Interviewer: The target is a putative transcriptional regulator from Idiomarinaceae, possibly just one domain of it: MQNAISICKAFGDETRMQIMLMLFSAEELCVCELTAALDLSQPKISRHINILRGANLVESERRGQWMFYRIASSAPAWVDALLQSEQTQFGPALMRANERLSGMASRPSCC

The starting nanobody, numbered sequentially along its chain, is: DVQLVESGGGLVQPGGSLRLSCAASESSSRPPSMAWYRQGPGEQRELVAVIFSGDSTEYADSVKGRFTISRDNAKNMVYLLMSNLRPEDTAVYYCNRFFGGPWGQGTQVTVSS

Structure prediction before any mutation:
């Protein structure tokens, strides 16, 4: 059984909440998509991803030279409910992130 | 391979209405967040409206109060009801997953007298 306190601590950061909401919406994204969408440095995004992976909220898959991230299949059902509830609160920020990602020269297969 | 098919565009007078439709592929284990985008002549593609997995919605300021996004998960359909249309709404409209990638052909909306 995953530790709810560890999960809540991992959600206790605005950037990590945004990452989780993006993965919830898109099902999977790579690090370059997250950096572009959130307009943050790749080392900062990678650090946040590692915290989420340490809490078993995010899992990764290597495809060629790219790493893709998704919400972990083992995440408890209440995490989905939390993310659905938070989408409205973060709606404008998610729209801005989407607009930045739409400006990328190439998407997933080139990332 | 195009997984999204937009339809319902056309020529309409200012102040008119149109309803766009989007047929989507079968979703995964949860309904995805879906969005409508548009690209006007010589412009970048912009996000118009989003409907999230929990069915809450957000709109670009330029269309708020005039456009309504909705969906029917049983039919895998997403809709954009556009009311009080203006010439600046003239664009090719695209449907995609929120943060989605591959684009369909879109559907042309032209608002002109």
């Amino acid at each position: 059984m995953q530790n709810a306190i560890s999960i809540c601590k991992a959600f206790g950061d605005e950037t990590r909440m945004q990452i989780m909401l993006m993965l919830f919406s898109a099902e999977e994204l790579c690090v370059c998509e997250l950096t572009a969408a959130l307009d943050l440095s790749q080392p900062k995004i990678s650090r946040h991803i590692n915290i989420l992976r340490g809490a078993n909220l995010v899992e990764s898959e290597r495809r060629g030279q790219w790493m893709f991230y998704r919400i972990a299949s083992s995440a408890p059902a209440w995490v989905d409910a939390l993310l659905q509830s938070e989408q409205t609160q973060f709606g404008p920020a998610l729209m801005r992130a989407n607009e930045r990602l739409s400006g990328m020269a190439s998407r997933p297969s080139c990332c | 391979d195009v997984q999204l098919v937009e339809s319902g565009g056309g020529l309409v007078q200012p102040g008119g209405s149109l309803r766009l439709s989007c047929a989507a592929s079968e979703s995964s284990s949860r309904p995805p967040s879906m969005a409508w985008y548009r690209q006007g002549p010589g412009e970048q593609r912009e996000l118009v409206a989003v409907i999230f997995s929990g069915d809450s919605t957000e709109y670009a300021d330029s269309v708020k109060g005039r456009f309504t996004i909705s969906r029917d998960n049983a039919k895998n359909m997403v809709y954009l009801l556009m009311s009080n249309l203006r010439p600046e709404d003239t664009a090719v409209y695209y449907c995609n997953r929120f943060f989605g990638g591959p684009w369909g052909q879109g559907t042309q909306v032209t608002v002109s007298s």

Designer: Nothing here is measured in a lab; every structure and outcome is a computed prediction.

Interviewer: What does F52S, in the binder's CDR2, do?

Designer: It is predicted to diminish binding. F52 lies against the target's helical residues Q87, G91 and L94, whereas serine reaches only Q87 and F90. The binder's S33 also loses its packing on target S25, and its S56 a hydrogen bond to target T88. Glycine leaves a helix surface open, which a flat ring probably covers better than serine can.

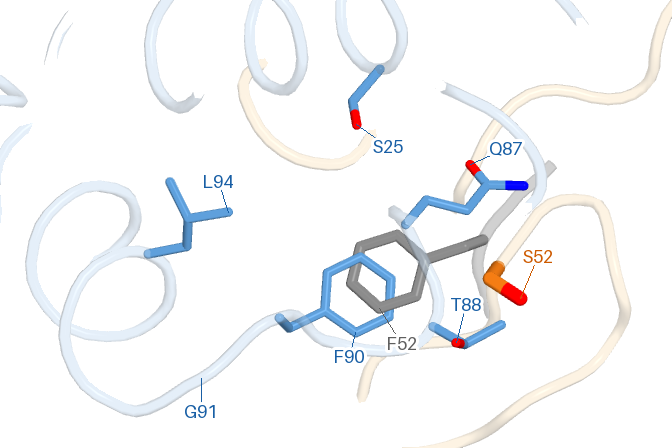
F52S near target Q87, F90, G91 and L94, with the old side chain gray, the new one orange and target residues blue. Throughout, dashed lines are the polar contacts of just the one model drawn; only those that persist from model to model count as bonds in the text.

Interviewer: And R30W, in CDR1?

Designer: Predicted binding is about the same, so the starting design remains the running best. Arginine rests against the target's F24, while tryptophan finds no lasting contact. That packing appears dispensable here.

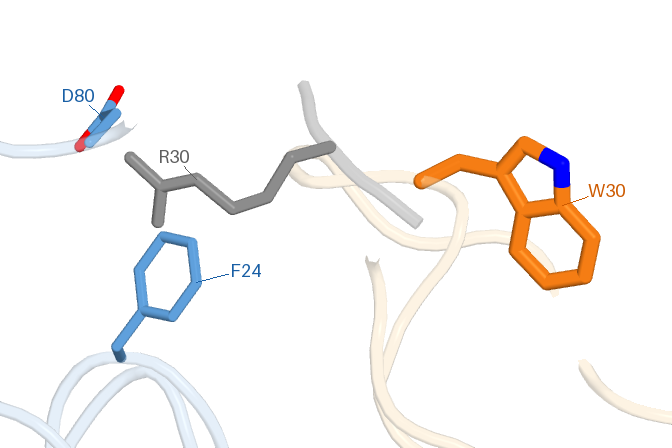
R30W with target F24 and D80.

Interviewer: What about G100D, in CDR3?

Designer: It is predicted to leave binding essentially unchanged. The glycine backbone hydrogen-bonds to the target's R107, but aspartate only grazes that residue, forming no salt bridge despite its opposite charge. Elsewhere, binder S56 gains packing on target T88, while binder S33 and R97 lose theirs on target S25 and E27. The substitution is not kept.

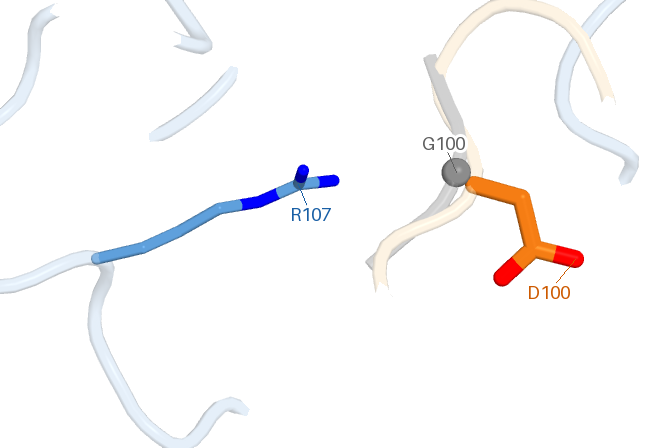
G100D beside target R107.

Interviewer: How does S56A fare, in CDR2?

Designer: No real change in binding is predicted, and serine stays. Removing the hydroxyl removes a hydrogen bond to the target's T88, which alanine hardly reaches, and binder S33 loses its bond to target Q87. Such bonds may be worth little when water can take their place.

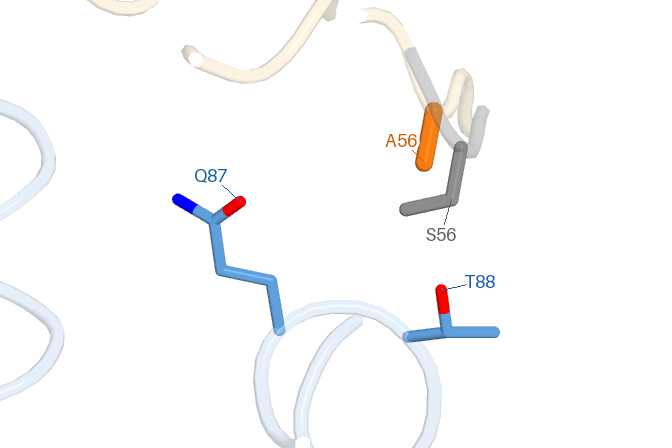
S56A with target Q87 and T88.

Interviewer: What happens with F99A, in CDR3?

Designer: This one is predicted to boost binding and becomes the running best. F99 contacts the target's M22, S25, A26, A97, N98 and L101; alanine touches just A26 and retains the backbone hydrogen bond to R107. However, the binder's F98 now reaches target M22 and makes a backbone hydrogen bond to N98, and binder S53 bonds to target Q87. Binder Y37, R97 and G100 each give up a contact. Perhaps the smaller residue lets its neighbours settle better in this particular sequence.

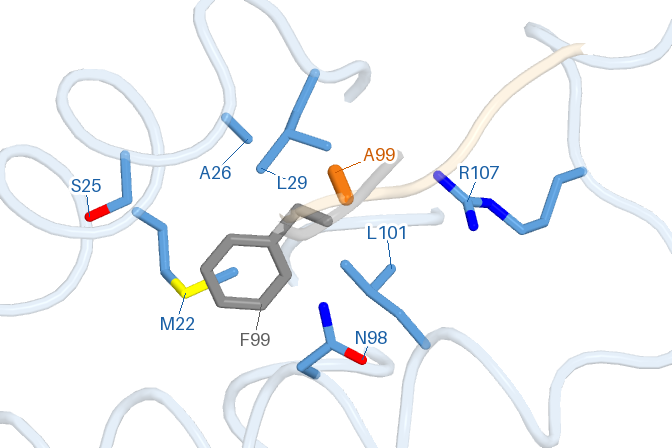
F99A among target M22, S25, A26, N98, L101 and R107.

Interviewer: What about S53T+F98L+A99M, spanning CDR2 and CDR3?

Designer: Together they are predicted to diminish binding, so F99A stays the running best. T53 keeps serine's packing on target F24 but loses its hydrogen bonds to Q87. L98 holds target S25 and N98 without the ring's reach to M22 and L94. M99 takes up those two and L101, yet binder L47, V50 and E58 lose packing along the target helix carrying G91, M95 and N98. Losing the ring may matter, but the three substitutions cannot be separated here.

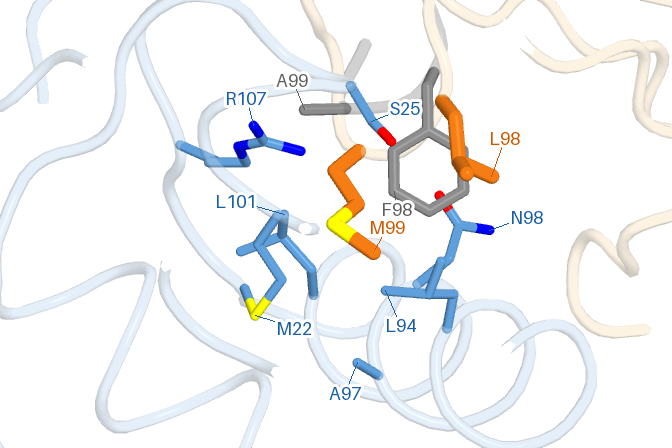
The F98L and A99M substitutions near target M22, S25, L94, N98 and L101.

Interviewer: How does F52K turn out?

Designer: It is predicted to diminish binding sharply and is discarded. The mutant has no reliable docked arrangement, so its contacts cannot be read. Lysine would bring a charge to where the ring covers the target's Q87, G91 and L94, none of which can neutralize it.

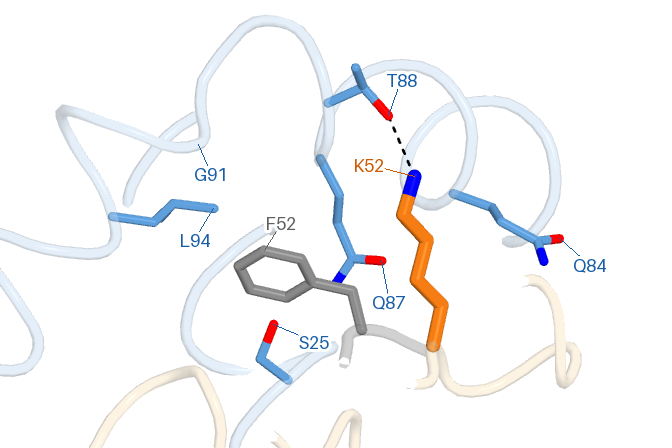
F52K with target Q87, T88, G91 and L94.

Interviewer: And S33G, in CDR1?

Designer: Binding is predicted to hold about level, so it is not adopted. Serine packs against target S25 and hydrogen-bonds to Q87; glycine instead bonds backbone to backbone with S25. Binder S53 trades a bond to target Q87 for bonds to F24 and S25, binder S28 gains one to target E27, and binder V50 leaves target M95. The gains and losses seem to cancel.

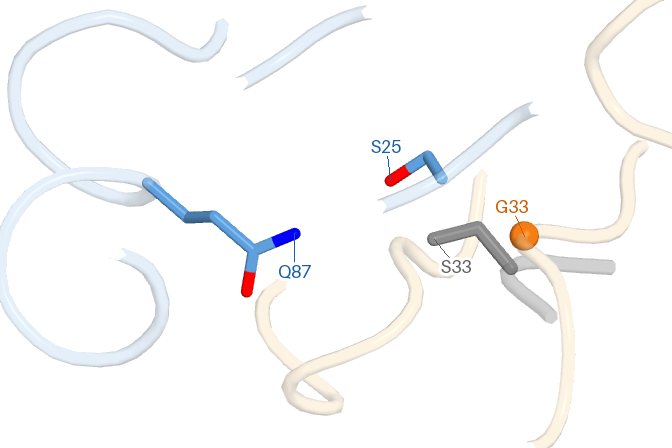
S33G with target S25 and Q87.

Interviewer: What comes of S28L+R30G+F98M, in CDR1 and CDR3?

Designer: The combination is predicted to diminish binding greatly and is dropped. Binder position 28 has no stable contact before or after. R30G removes packing on target F24 and a salt bridge that the running best makes to D80. M98 keeps target L94 and N98 but loses M22, S25 and the backbone hydrogen bond. Since R30W was tolerated, I suspect the missing ring, though glycine could also loosen CDR1.

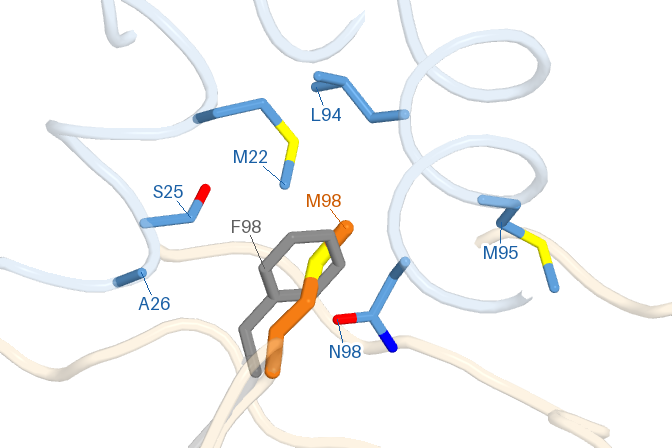
The F98M substitution among target M22, S25, L94 and N98.

Interviewer: And S28G+F52D+F98L, across all three CDRs?

Designer: This mutant is predicted to diminish binding severely, leaving the running best as it is. No dependable complex emerges. Binder S28 has no regular contact to lose, but both rings that meet the target's L94 are gone, one replaced by a charge. That is a plausible cause, although no single substitution can be blamed.

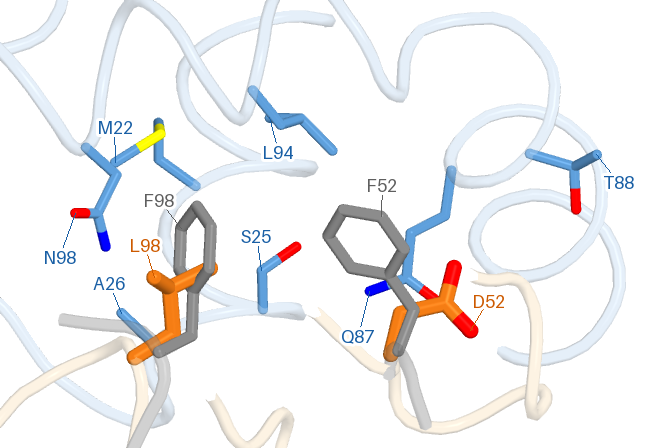
F52D and F98L laid onto the earlier design's pose, near target M22, S25, Q87, L94 and N98.

Interviewer: What does G54N do, in CDR2?

Designer: It is predicted to boost binding, making F99A+G54N the running best. Glycine only brushes the target's Q84 and Q87. Asparagine packs against both and hydrogen-bonds to the Q84 backbone and to T88, while its own backbone bonds to Q87. A short amide can both donate and accept hydrogen bonds, which probably suits this polar stretch of helix.

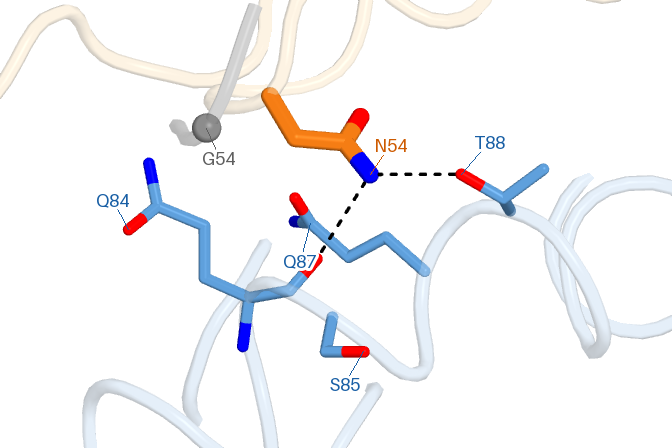
G54N with target Q84, S85, Q87 and T88.

Interviewer: What about G100N, in CDR3?

Designer: The prediction is for little change in binding, and glycine stays. Both residues merely skim the target's R107. As with aspartate, the added side chain seems to find nothing useful to hold.

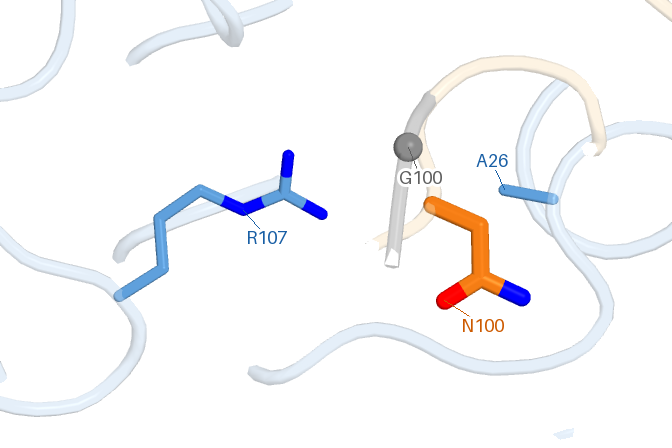
G100N with target A26 and R107.

Interviewer: How does S53T fare alone?

Designer: It is predicted to neither boost nor diminish binding appreciably, so it is not carried forward. Threonine keeps the backbone hydrogen bond to target Q87 and loses the side-chain one, while gaining packing on F24 and Q84. That looks like an even exchange.

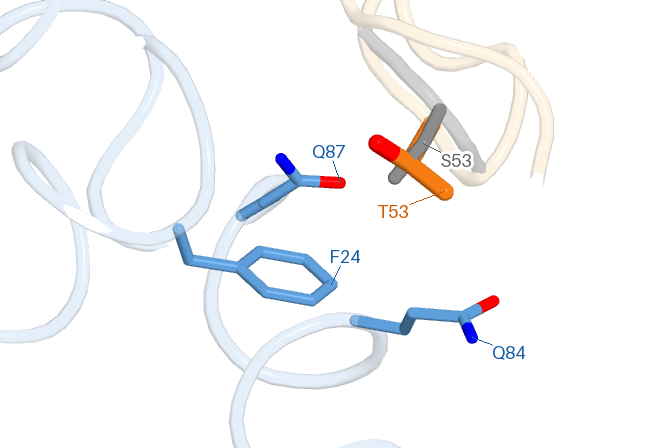
S53T with target F24, Q84 and Q87.

Interviewer: And S56G?

Designer: That is predicted to diminish binding and is set aside. In the running best, S56 leans on the target's T88, and glycine makes no persistent contact. Alanine was tolerated in the starting design, so having a small side chain may matter more than the hydroxyl, perhaps because glycine makes CDR2 more flexible.

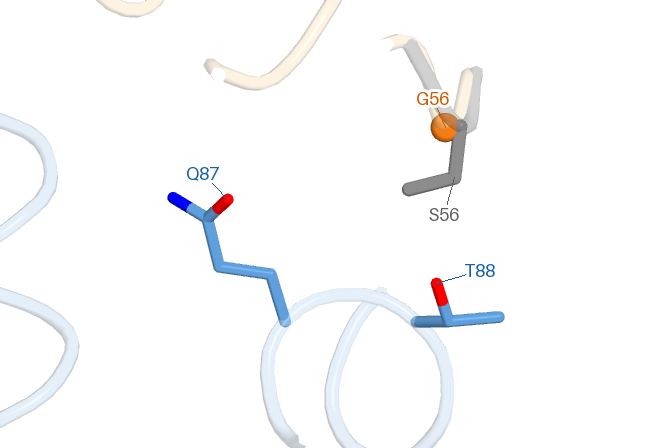
S56G with target Q87 and T88.

Interviewer: What does F52S do in the current running best?

Designer: Here too it is predicted to diminish binding, and F52 stays. Serine retains target Q87 but gives up G91 and L94. Binder S33 exchanges its bond to target Q87 for a backbone bond to S25, and binder L47 loses target E99. The added bonds from binder N54 apparently do not make the ring expendable.

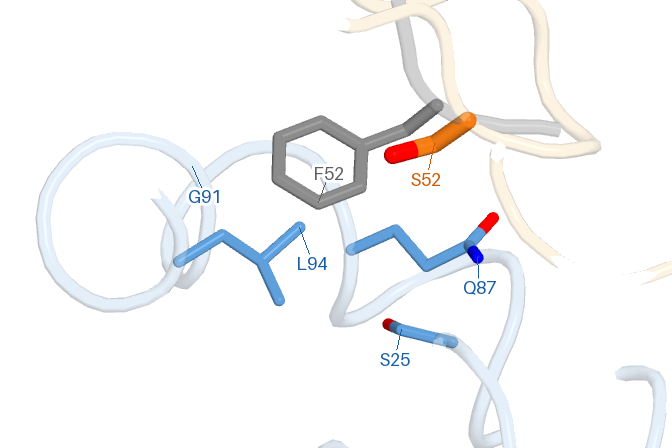
F52S with target S25, Q87, G91 and L94.

Interviewer: What about F98R, in CDR3?

Designer: It is predicted to diminish binding heavily and is not kept. F98 nestles among the target's M22, S25, A26, L94 and N98. Arginine leaves that site for a salt bridge and hydrogen bond with target E28, ending up near the like charge of R107. Binder A99 gains target L101, but binder S33 and Y37 lose their bonds to target Q87 and N98. The salt bridge seems poor compensation for vacating a partly hydrophobic site.

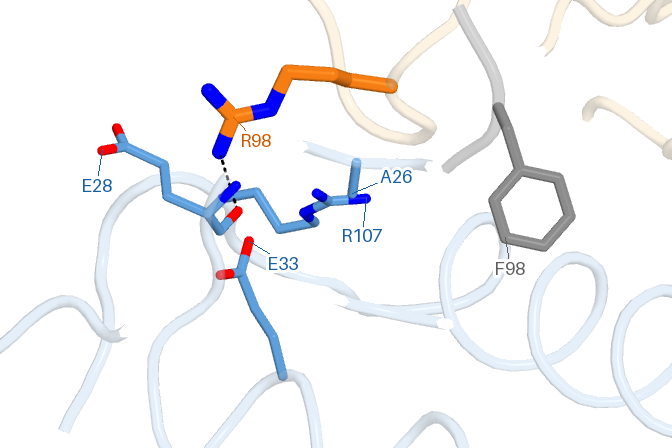
F98R with target A26, E28, E33 and R107, the old binder laid onto the new pose.

Interviewer: And S33D+S53T+A99F, with a substitution in each CDR?

Designer: The trio is predicted to boost binding and becomes the running best. D33 keeps serine's packing on target S25 and bond to Q87, and adds a hydrogen bond to S25. T53 packs against target Q84, retaining only its backbone bond to Q87. The restored F99 spreads from target A26 to M22, S25, A97 and N98, as binder F98 withdraws from M22, S25 and A26. S53T alone was neutral and F99A helped earlier, so D33 is a tempting explanation, but it is never tested alone and the effects may depend on one another.

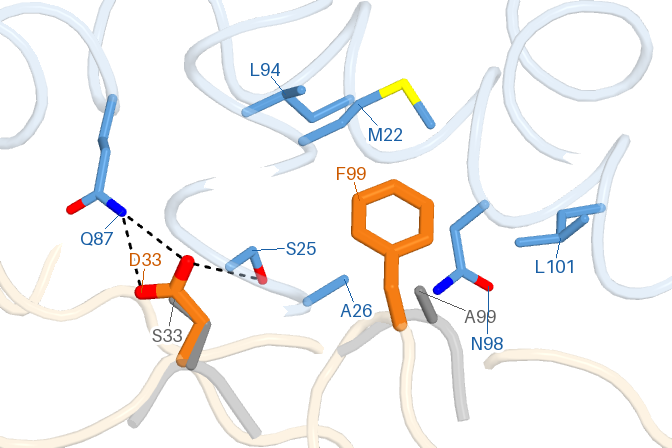
S33D and A99F among target M22, S25, A26, Q87 and N98.

Interviewer: Which design is best overall?

Designer: That last mutant, which is predicted to bind far better than the start and has a confidently modelled interface. With position 99 back to phenylalanine, its net change is S33D+S53T+G54N.

Its sequence is: DVQLVESGGGLVQPGGSLRLSCAASESSSRPPDMAWYRQGPGEQRELVAVIFTNDSTEYADSVKGRFTISRDNAKNMVYLLMSNLRPEDTAVYYCNRFFGGPWGQGTQVTVSS

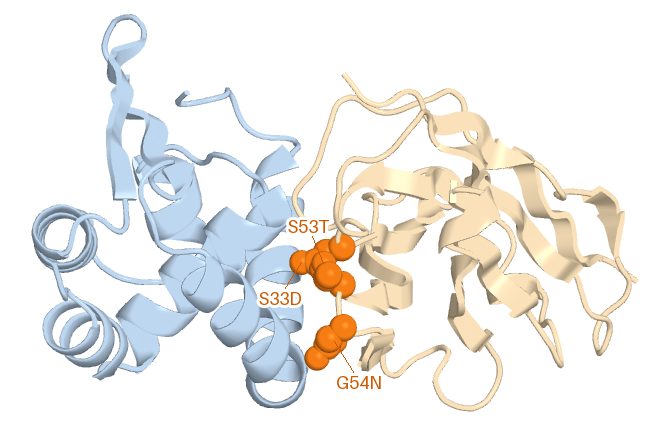
The whole final complex, with the target pale blue, the binder pale orange and side chains that differ from the start as orange spheres.

Interviewer: So what does this target want from a binder?

Designer: The predictions favor aromatic rings at binder positions 52 and 98, with F52 covering target Q87, G91 and L94, and F98 meeting target L94 and N98. Every mutant replacing either one fares worse.

Around them, they favor compact polar residues: N54 against target Q84, Q87 and T88, a small side chain at 56, and, with less certainty, D33 bonding to target S25 and Q87. Serine or threonine serves at 53. Position 99 depends on context, with either F98 or F99 covering target M22 and S25, while the single substitutions tried at 30 and 100 make little difference.

Binder Y37, L47 and E58 line the target helix from G91 to N98, and binder R97 pairs with target E27, though none of these is varied. The choices to avoid are glycine at 56, serine at 52, and a charge in place of either central ring, even when it offers a new salt bridge.